An isoleucine on a helix near the C-terminus of the target, the archaeal small ribosomal subunit protein eS17, lay cupped by several nanobody side chains. Nothing was measured in the laboratory: the structures were predicted, and every effect was judged from the computed interface.

Target sequence: MGRIKTTLIKRSSRQLIEKSPESFGKTFEENKKALGSTLPSKRMRNQIAGYIARINKNTKKIIDDGESNTDD

Starting nanobody: EVQLVESGGGLVQPGRSLTLSCAASGFTGSILAMGWYRQAPGKQRELVAAIYSKNIEYADSVKGRFTISRDNAKNSIYLQMNSLRPEDTALYYCARVDLLPGDRHRMYWGQGTQVTVSS

Backbone model:
Amino acid sequence: MGRIKTTLIKRSSRQLIEKSPESFGKTFEENKKALGSTLPSKRMRNQIAGYIARINKNTKKIIDDGESNTDD
Amino acid sequence: EVQLVESGGGLVQPGRSLTLSCAASGFTGSILAMGWYRQAPGKQRELVAAIYSKNIEYADSVKGRFTISRDNAKNSIYLQMNSLRPEDTALYYCARVDLLPGDRHRMYWGQGTQVTVSS
């Protein structure tokens, strides 16, 4: 899996999830559509869309398992 | 300090309804999900319903009878339980998943509220 590298991307993504959780899902493409042209660049949009997809996939796994994961 | 406080449990007859509430307070992480789990005596805890992102998920056994909802202004979720059956008897737990620094997911649990469905 690709690694999202910048603190700005992660912070922006967390704010977007918290503000509009109903707008995003588990796939890159649906998140890309939800972000549309609201961000300064397509590169930033794609990075945010990918990060949110990864976070939401992990969230579903934790919900299904009933246990938190812990990254090393 | 973080708290999840459940309420609304009780003893009801089959076919009746209950509404469970869960209020969250003291959390500083970014919320990713909230949901309801239940555990009947001698059984493993199971997912009942959860809200995360644009998704709402239900256990197959409760679809069409239970409805989860969220009030962001009150940091609360609710579980409307209709057409209750004896098989729904369990301790119902509120759960919350936060995103912590370093992309870590952390799950928090309430103390549980008892729902008993019996004649």
């Amino acid at each position: 899996m690709g690694r999202i590298k910048t603190t700005l991307i992660k912070r922006s993504s967390r704010q977007l999830i918290e503000k509009s959780p109903e707008s995003f899902g588990k796939t890159f493409e649906e998140n890309k559509k939800a972000l549309g042209s609201t961000l300064p660049s397509k590169r930033m949009r794609n990075q945010i869309a990918g990060y949110i997809a990864r976070i939401n996939k992990n969230t579903k796994k934790i919900i299904d398992d009933g246990e938190s994961n812990t990254d090393d | 300090e973080v708290q999840l406080v459940e309420s609304g449990g009780g003893l009801v007859q089959p076919g009746r309804s209950l509404t469970l509430s869960c209020a969250a307070s003291g959390f500083t992480g970014s919320i990713l999900a909230m949901g309801w789990y239940r555990q009947a005596p001698g059984k493993q805890r199971e997912l009942v319903a959860a809200i995360y992102s644009k998704n709402i998920e239900y256990a197959d056994s409760v679809k069409g009878r239970f409805t989860i909802s969220r009030d962001n202004a009150k940091n609360s979720i609710y579980l409307q339980m209709n057409s209750l059956r004896p098989e729904d008897t369990a301790l119902y737990y509120c759960a919350r998943v936060d995103l912590l620094p370093g992309d870590r997911h952390r799950m928090y649990w309430g103390q549980g509220t008892q729902v008993t469905v019996s004649s």

Numbering is sequential along each chain and follows no antibody scheme. The isoleucine, target Ile63, met binder Ala33, Leu47, Ala50 and Tyr52, while binder Tyr37 hydrogen-bonded to its backbone. CDR3 reached target Ile55 and Ile62 and a basic patch around Lys10. Each mutant was made from and compared with the current lead, initially the starting nanobody.

Changing proline 101 to tyrosine in CDR3 left predicted affinity about the same. Either residue only grazed target Arg14, so the aromatic ring apparently found little to engage.

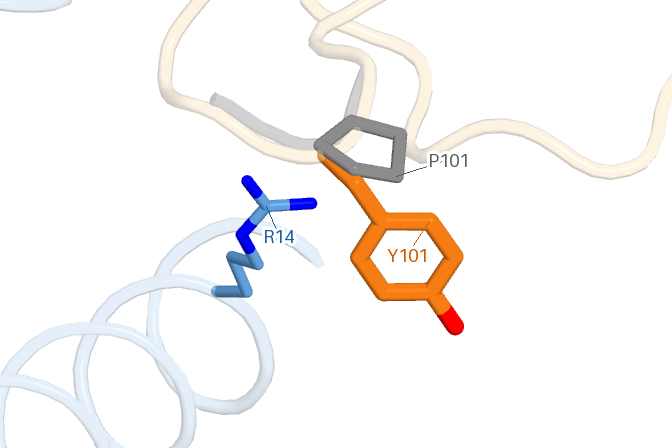
Proline 101 to tyrosine near target Arg14, with the old side chain gray, the new one orange and target residues blue. In every panel, a dashed line is a polar contact in that particular model; a bond that most other predictions lack is treated as absent in the text.

With leucine 32 to valine in CDR1 and serine 53 to arginine in CDR2, predicted affinity fell. The shorter Val32 touched target Thr59 instead of Ile55. Arg53 reached target Ile17 and Pro21, but neighbouring binder Lys54 lost its backbone hydrogen bond with target Phe24. Either lost hydrophobic contact or crowding of CDR2 could have been responsible.

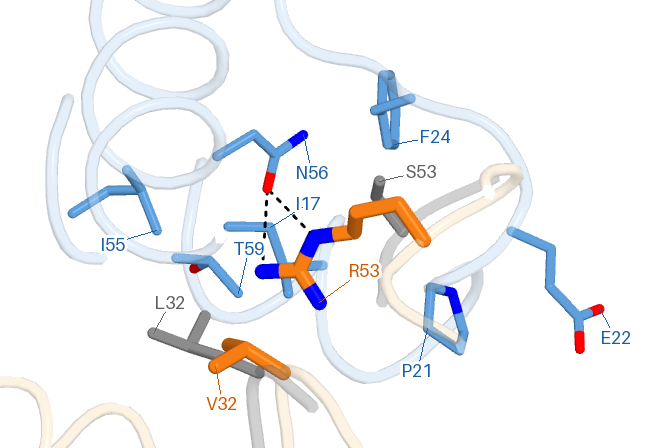
Leucine 32 to valine and serine 53 to arginine, with target Ile17, Pro21, Phe24, Ile55 and Thr59.

Histidine 105 to leucine in CDR3 scored level with the current lead. Leucine stayed against target Asn58, Thr59 and Ile62 but lacked the hydrogen bonds to Thr59 and the Ile55 backbone. Those bonds were perhaps dispensable, or offset by new ones elsewhere.

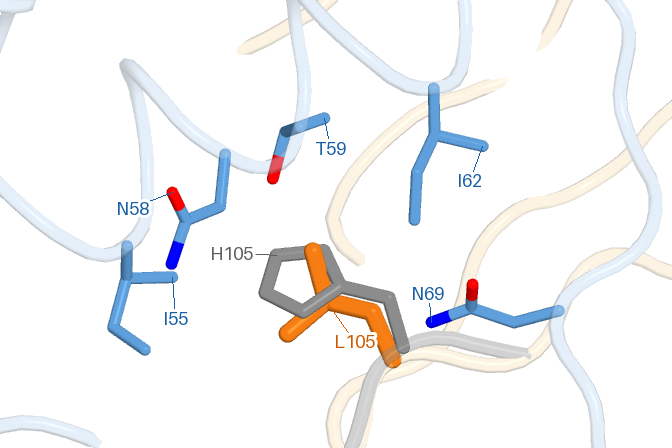
Histidine 105 to leucine, with target Ile55, Asn58, Thr59 and Ile62.

Predicted binding was essentially unchanged by tyrosine 52 to phenylalanine in CDR2. The ring still lay against target Lys26, Thr59, Lys60 and Ile63, and the lost hydroxyl bond to Lys26 seemed to matter little.

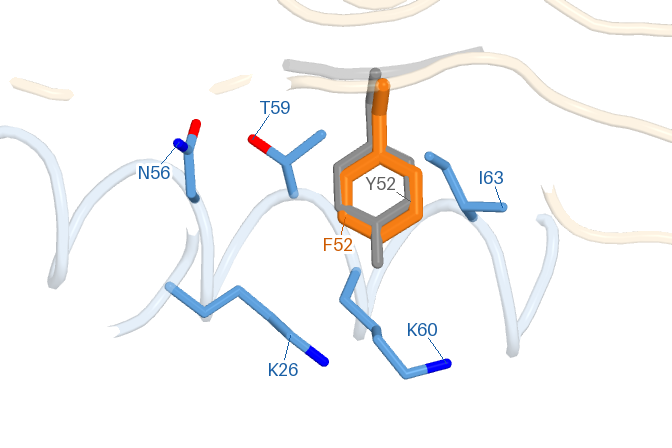
Tyrosine 52 to phenylalanine, with target Lys26, Thr59, Lys60 and Ile63.

Tyrosine 52 to aspartate also left predicted affinity steady. The ring contacts gave way to a salt bridge with target Lys26, which may have compensated for them.

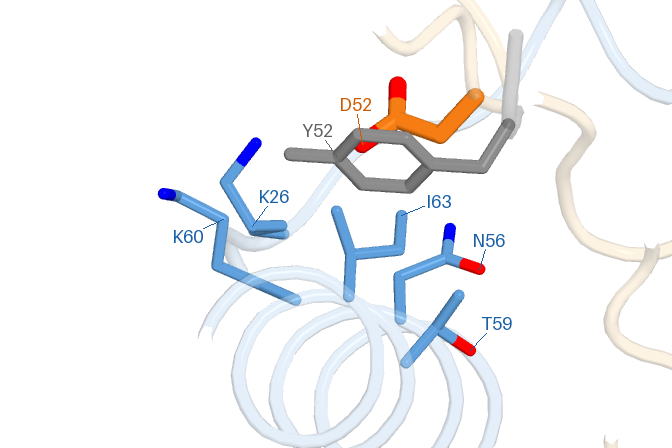
Tyrosine 52 to aspartate, with target Lys26, Thr59, Lys60 and Ile63.

When isoleucine 31 to tyrosine in CDR1 was combined with serine 53 to glycine in CDR2, predicted affinity increased, and this mutant became the current lead. Ile31 had only brushed target Ile17, whereas Tyr31 rested on target Pro21, a common pairing for aromatic rings. Gly53, like the serine, made only glancing contacts. The ring contact was a plausible cause, but neither change was tested alone.

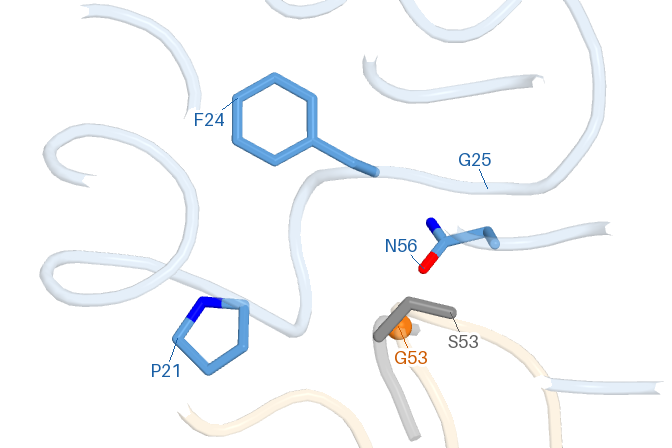
Serine 53 to glycine, with target Pro21, Phe24, Gly25 and Asn56.

Lysine 54 to arginine in CDR2, with valine 97 to isoleucine in CDR3, made no appreciable difference to predicted binding. Arg54 preserved the salt bridge to target Glu30 and the backbone bond with Phe24. Ile97 met target Ile62 more fully, while binder Ala33 lost contact with target Ile63. Both changes conserved the original chemistry.

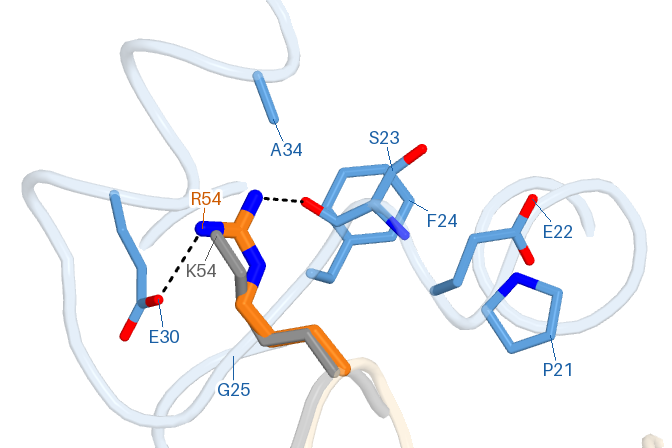
Lysine 54 to arginine, with target Glu22, Ser23, Phe24, Gly25 and Glu30.

The mutant carrying tyrosine 31 to methionine and tyrosine 52 to arginine scored far below the current lead. Met31 retained only slight contact with target Pro21. Arg52 lost the contacts with target Lys26 and Ile63 and placed a positive charge beside target Lys60. Since phenylalanine and aspartate had been tolerated there, repulsion was a likely contributor, though it could not be separated from the loss of Tyr31.

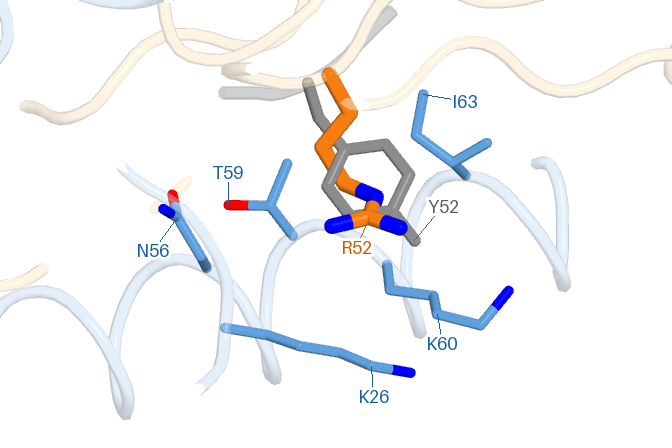
Tyrosine 52 to arginine, with target Lys26, Thr59, Lys60 and Ile63.

Shortening glutamate 57 to aspartate in CDR2 was neutral for predicted affinity. Both acids formed a salt bridge with target Lys60, and both sat near the like charge of target Asp64.

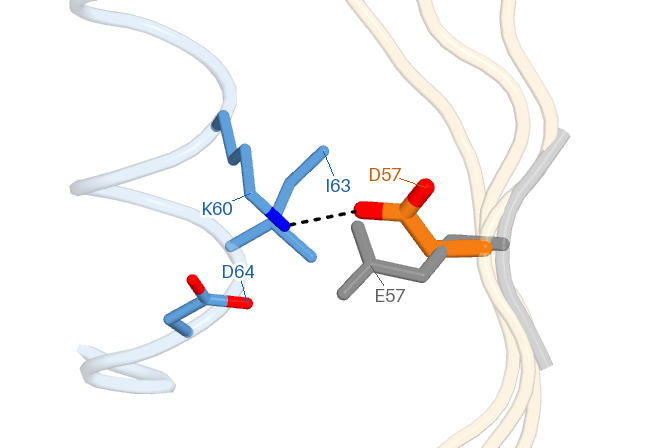
Glutamate 57 to aspartate, with target Lys60, Ile63 and Asp64.

Together, glycine 29 to glutamate in CDR1 and leucine 99 to asparagine in CDR3 were expected to hurt binding. Position 29 remained at the fringe, near target Glu18. Asn99 kept the contact with target Arg14 but not Ile55, and binder Leu32 came away from target Ile17 and Ile55. A polar amide probably suited this hydrophobic patch poorly, although the added acid may have shared the blame.

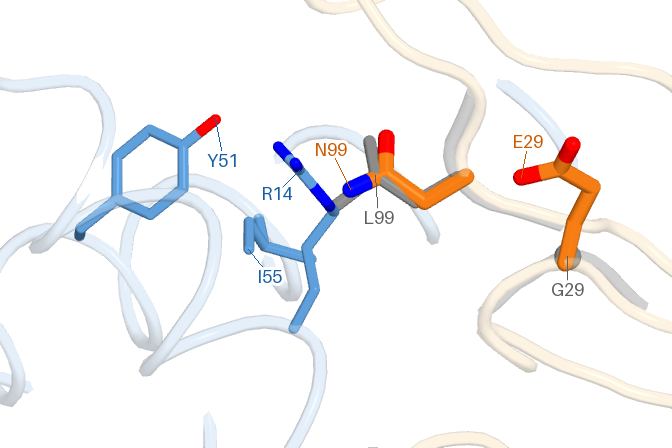
Glycine 29 to glutamate and leucine 99 to asparagine, with target Arg14, Tyr51 and Ile55.

Arginine 106 to histidine in CDR3 scored on a par with the current lead. A salt bridge to target Asp72 was replaced by faint contact with Ser68. Asp72 is the target's last residue, and a bridge to a possibly mobile chain end may have been worth little.

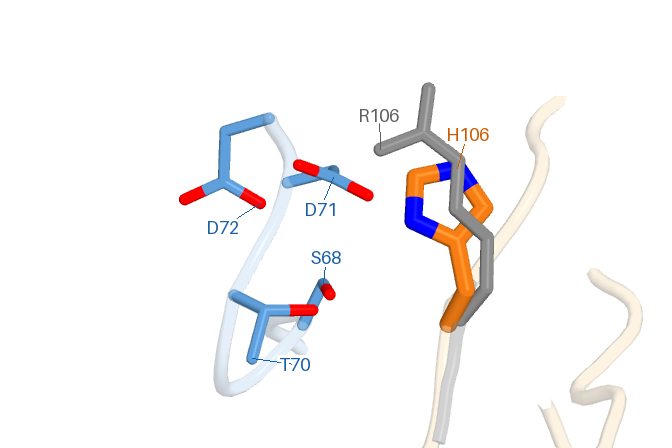
Arginine 106 to histidine, with target Ser68, Thr70, Asp71 and Asp72.

For lysine 54 to tyrosine with valine 97 to tryptophan, predicted binding was weaker. Tyr54 lay along the target from Glu22 to Gly25 but offered Glu30 only a hydrogen bond in place of the salt bridge. Trp97 reached target Ile62 and Ile63, while binder Leu32 lost target Ile17 and Ile55, and binder Ala33 lost Ile63. The missing charge, displacement by the bulky indole, or both could have outweighed the added contacts.

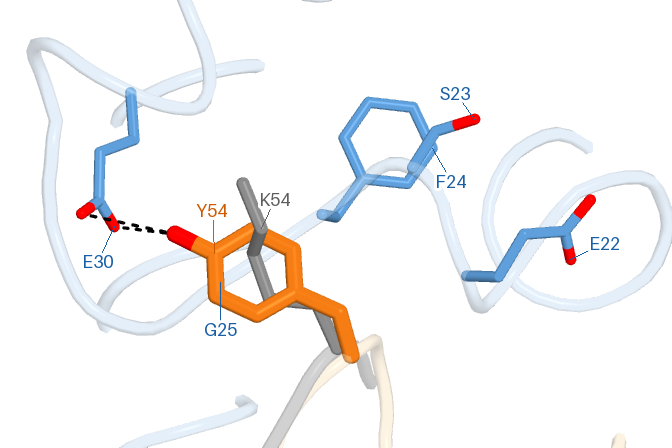
Lysine 54 to tyrosine, with target Glu22, Ser23, Phe24, Gly25 and Glu30.

Proline 101 to asparagine and glycine 102 to glutamate, both in CDR3, decreased predicted affinity. The original pair only skimmed target Arg14. Glu102 gained a salt bridge to target Lys10, but binder Asp103 lost its bridge to Arg14, and binder His105 its bond to the target Ile55 backbone. As tyrosine had been tolerated at 101, loop shape may have depended more on the glycine, which was not changed alone.

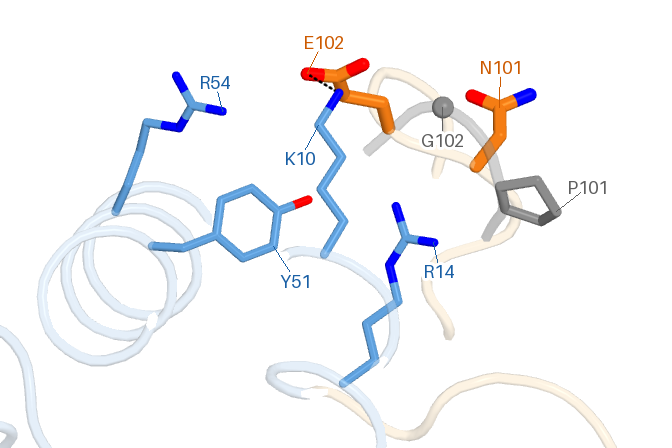
Proline 101 to asparagine and glycine 102 to glutamate, with target Lys10, Arg14, Tyr51 and Arg54.

On changing histidine 105 to tyrosine, predicted affinity rose, and the mutant was carried forward as the current lead. Tyr105 gave up the bonds to target Ile55 and Thr59, kept contact with Asn58 and Ile62, and formed hydrogen bonds to Asn58 and, through its own backbone, Thr70. Leucine had been neutral here, suggesting that the benefit came from a longer aromatic side chain able to bond to Asn58.

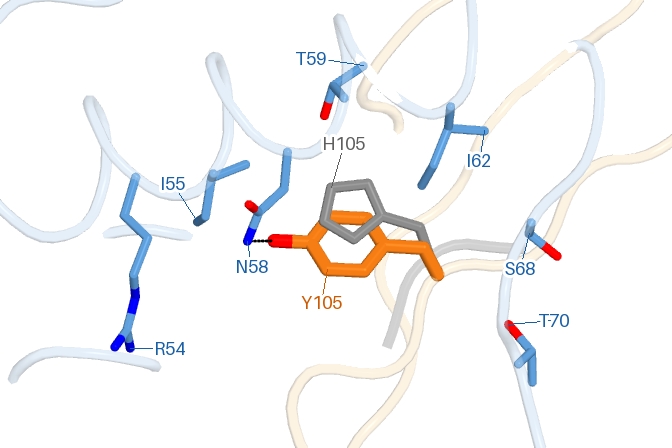
Histidine 105 to tyrosine, with target Ile55, Asn58, Thr59, Ile62 and Thr70.

Arginine 104 to tyrosine in CDR3 had no clear effect on predicted affinity. Tyrosine kept the contact with target Thr70 and added Asn69, but extra contact with this tail brought no evident benefit.

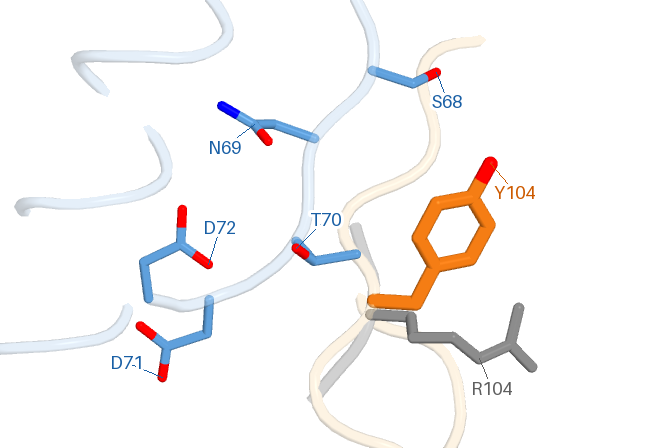
Arginine 104 to tyrosine, with target Asn69, Thr70 and Asp71.

With serine 30 to threonine in CDR1, predicted binding was stronger, and the change was kept. Thr30 retained the contact with target Arg14 and also reached Ile17, presumably because its extra methyl group suited that nonpolar side chain.

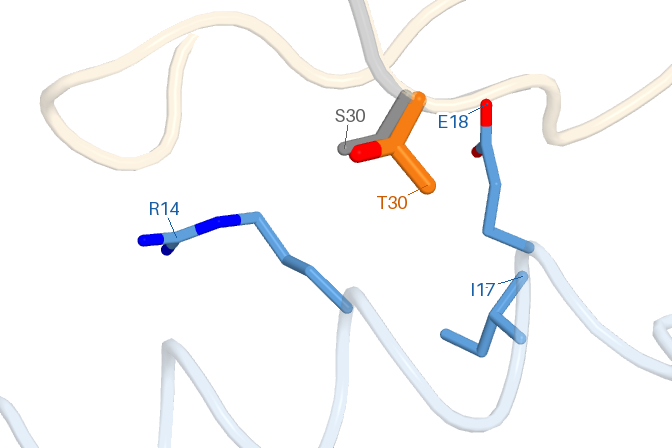
Serine 30 to threonine, with target Arg14, Ile17 and Glu18.

This mutant was the best overall, with a confidently predicted interface that scored far above the start. It carried serine 30 to threonine, isoleucine 31 to tyrosine, serine 53 to glycine and histidine 105 to tyrosine.

Final nanobody: EVQLVESGGGLVQPGRSLTLSCAASGFTGTYLAMGWYRQAPGKQRELVAAIYGKNIEYADSVKGRFTISRDNAKNSIYLQMNSLRPEDTALYYCARVDLLPGDRYRMYWGQGTQVTVSS

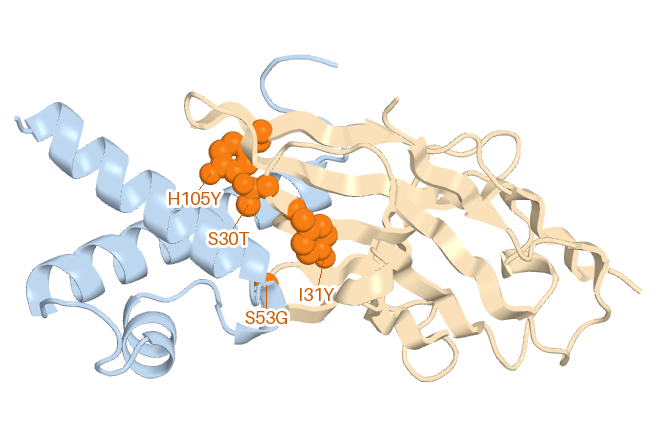
The final complex, with the target pale blue, the binder pale orange and side chains that differ from the start as orange spheres.

Overall, the predictions favored a binder that covered the target's exposed isoleucines with nonpolar side chains. Binder Ala33, Leu47, Ala50 and Tyr52 enclosed target Ile63, with Tyr37 bonding to its backbone, although of these only position 52 was varied. Binder Leu32 and Leu99 covered target Ile55, and binder Val97 and Tyr105 met target Ile62. Tyrosine was preferred at binder position 105, threonine at 30, and tyrosine at 31 together with glycine at 53.

Around that core, the favored designs kept complementary charges: lysine or arginine at binder position 54 for target Glu30, either acid at 57 for target Lys60, and the unvaried Asp103 for target Lys10. Position 52 accepted an aromatic or acidic residue, and the changes at 104 and 106, facing the target's tail, mattered little.

The features to avoid all came from paired changes, so each remained tentative. The predictions disfavored mutants with a positive charge at binder position 52, a shorter or polar replacement for the leucines over target Ile55, bulk at 53 or 97, no charge at 54, or replacement of both Pro101 and Gly102 in CDR3.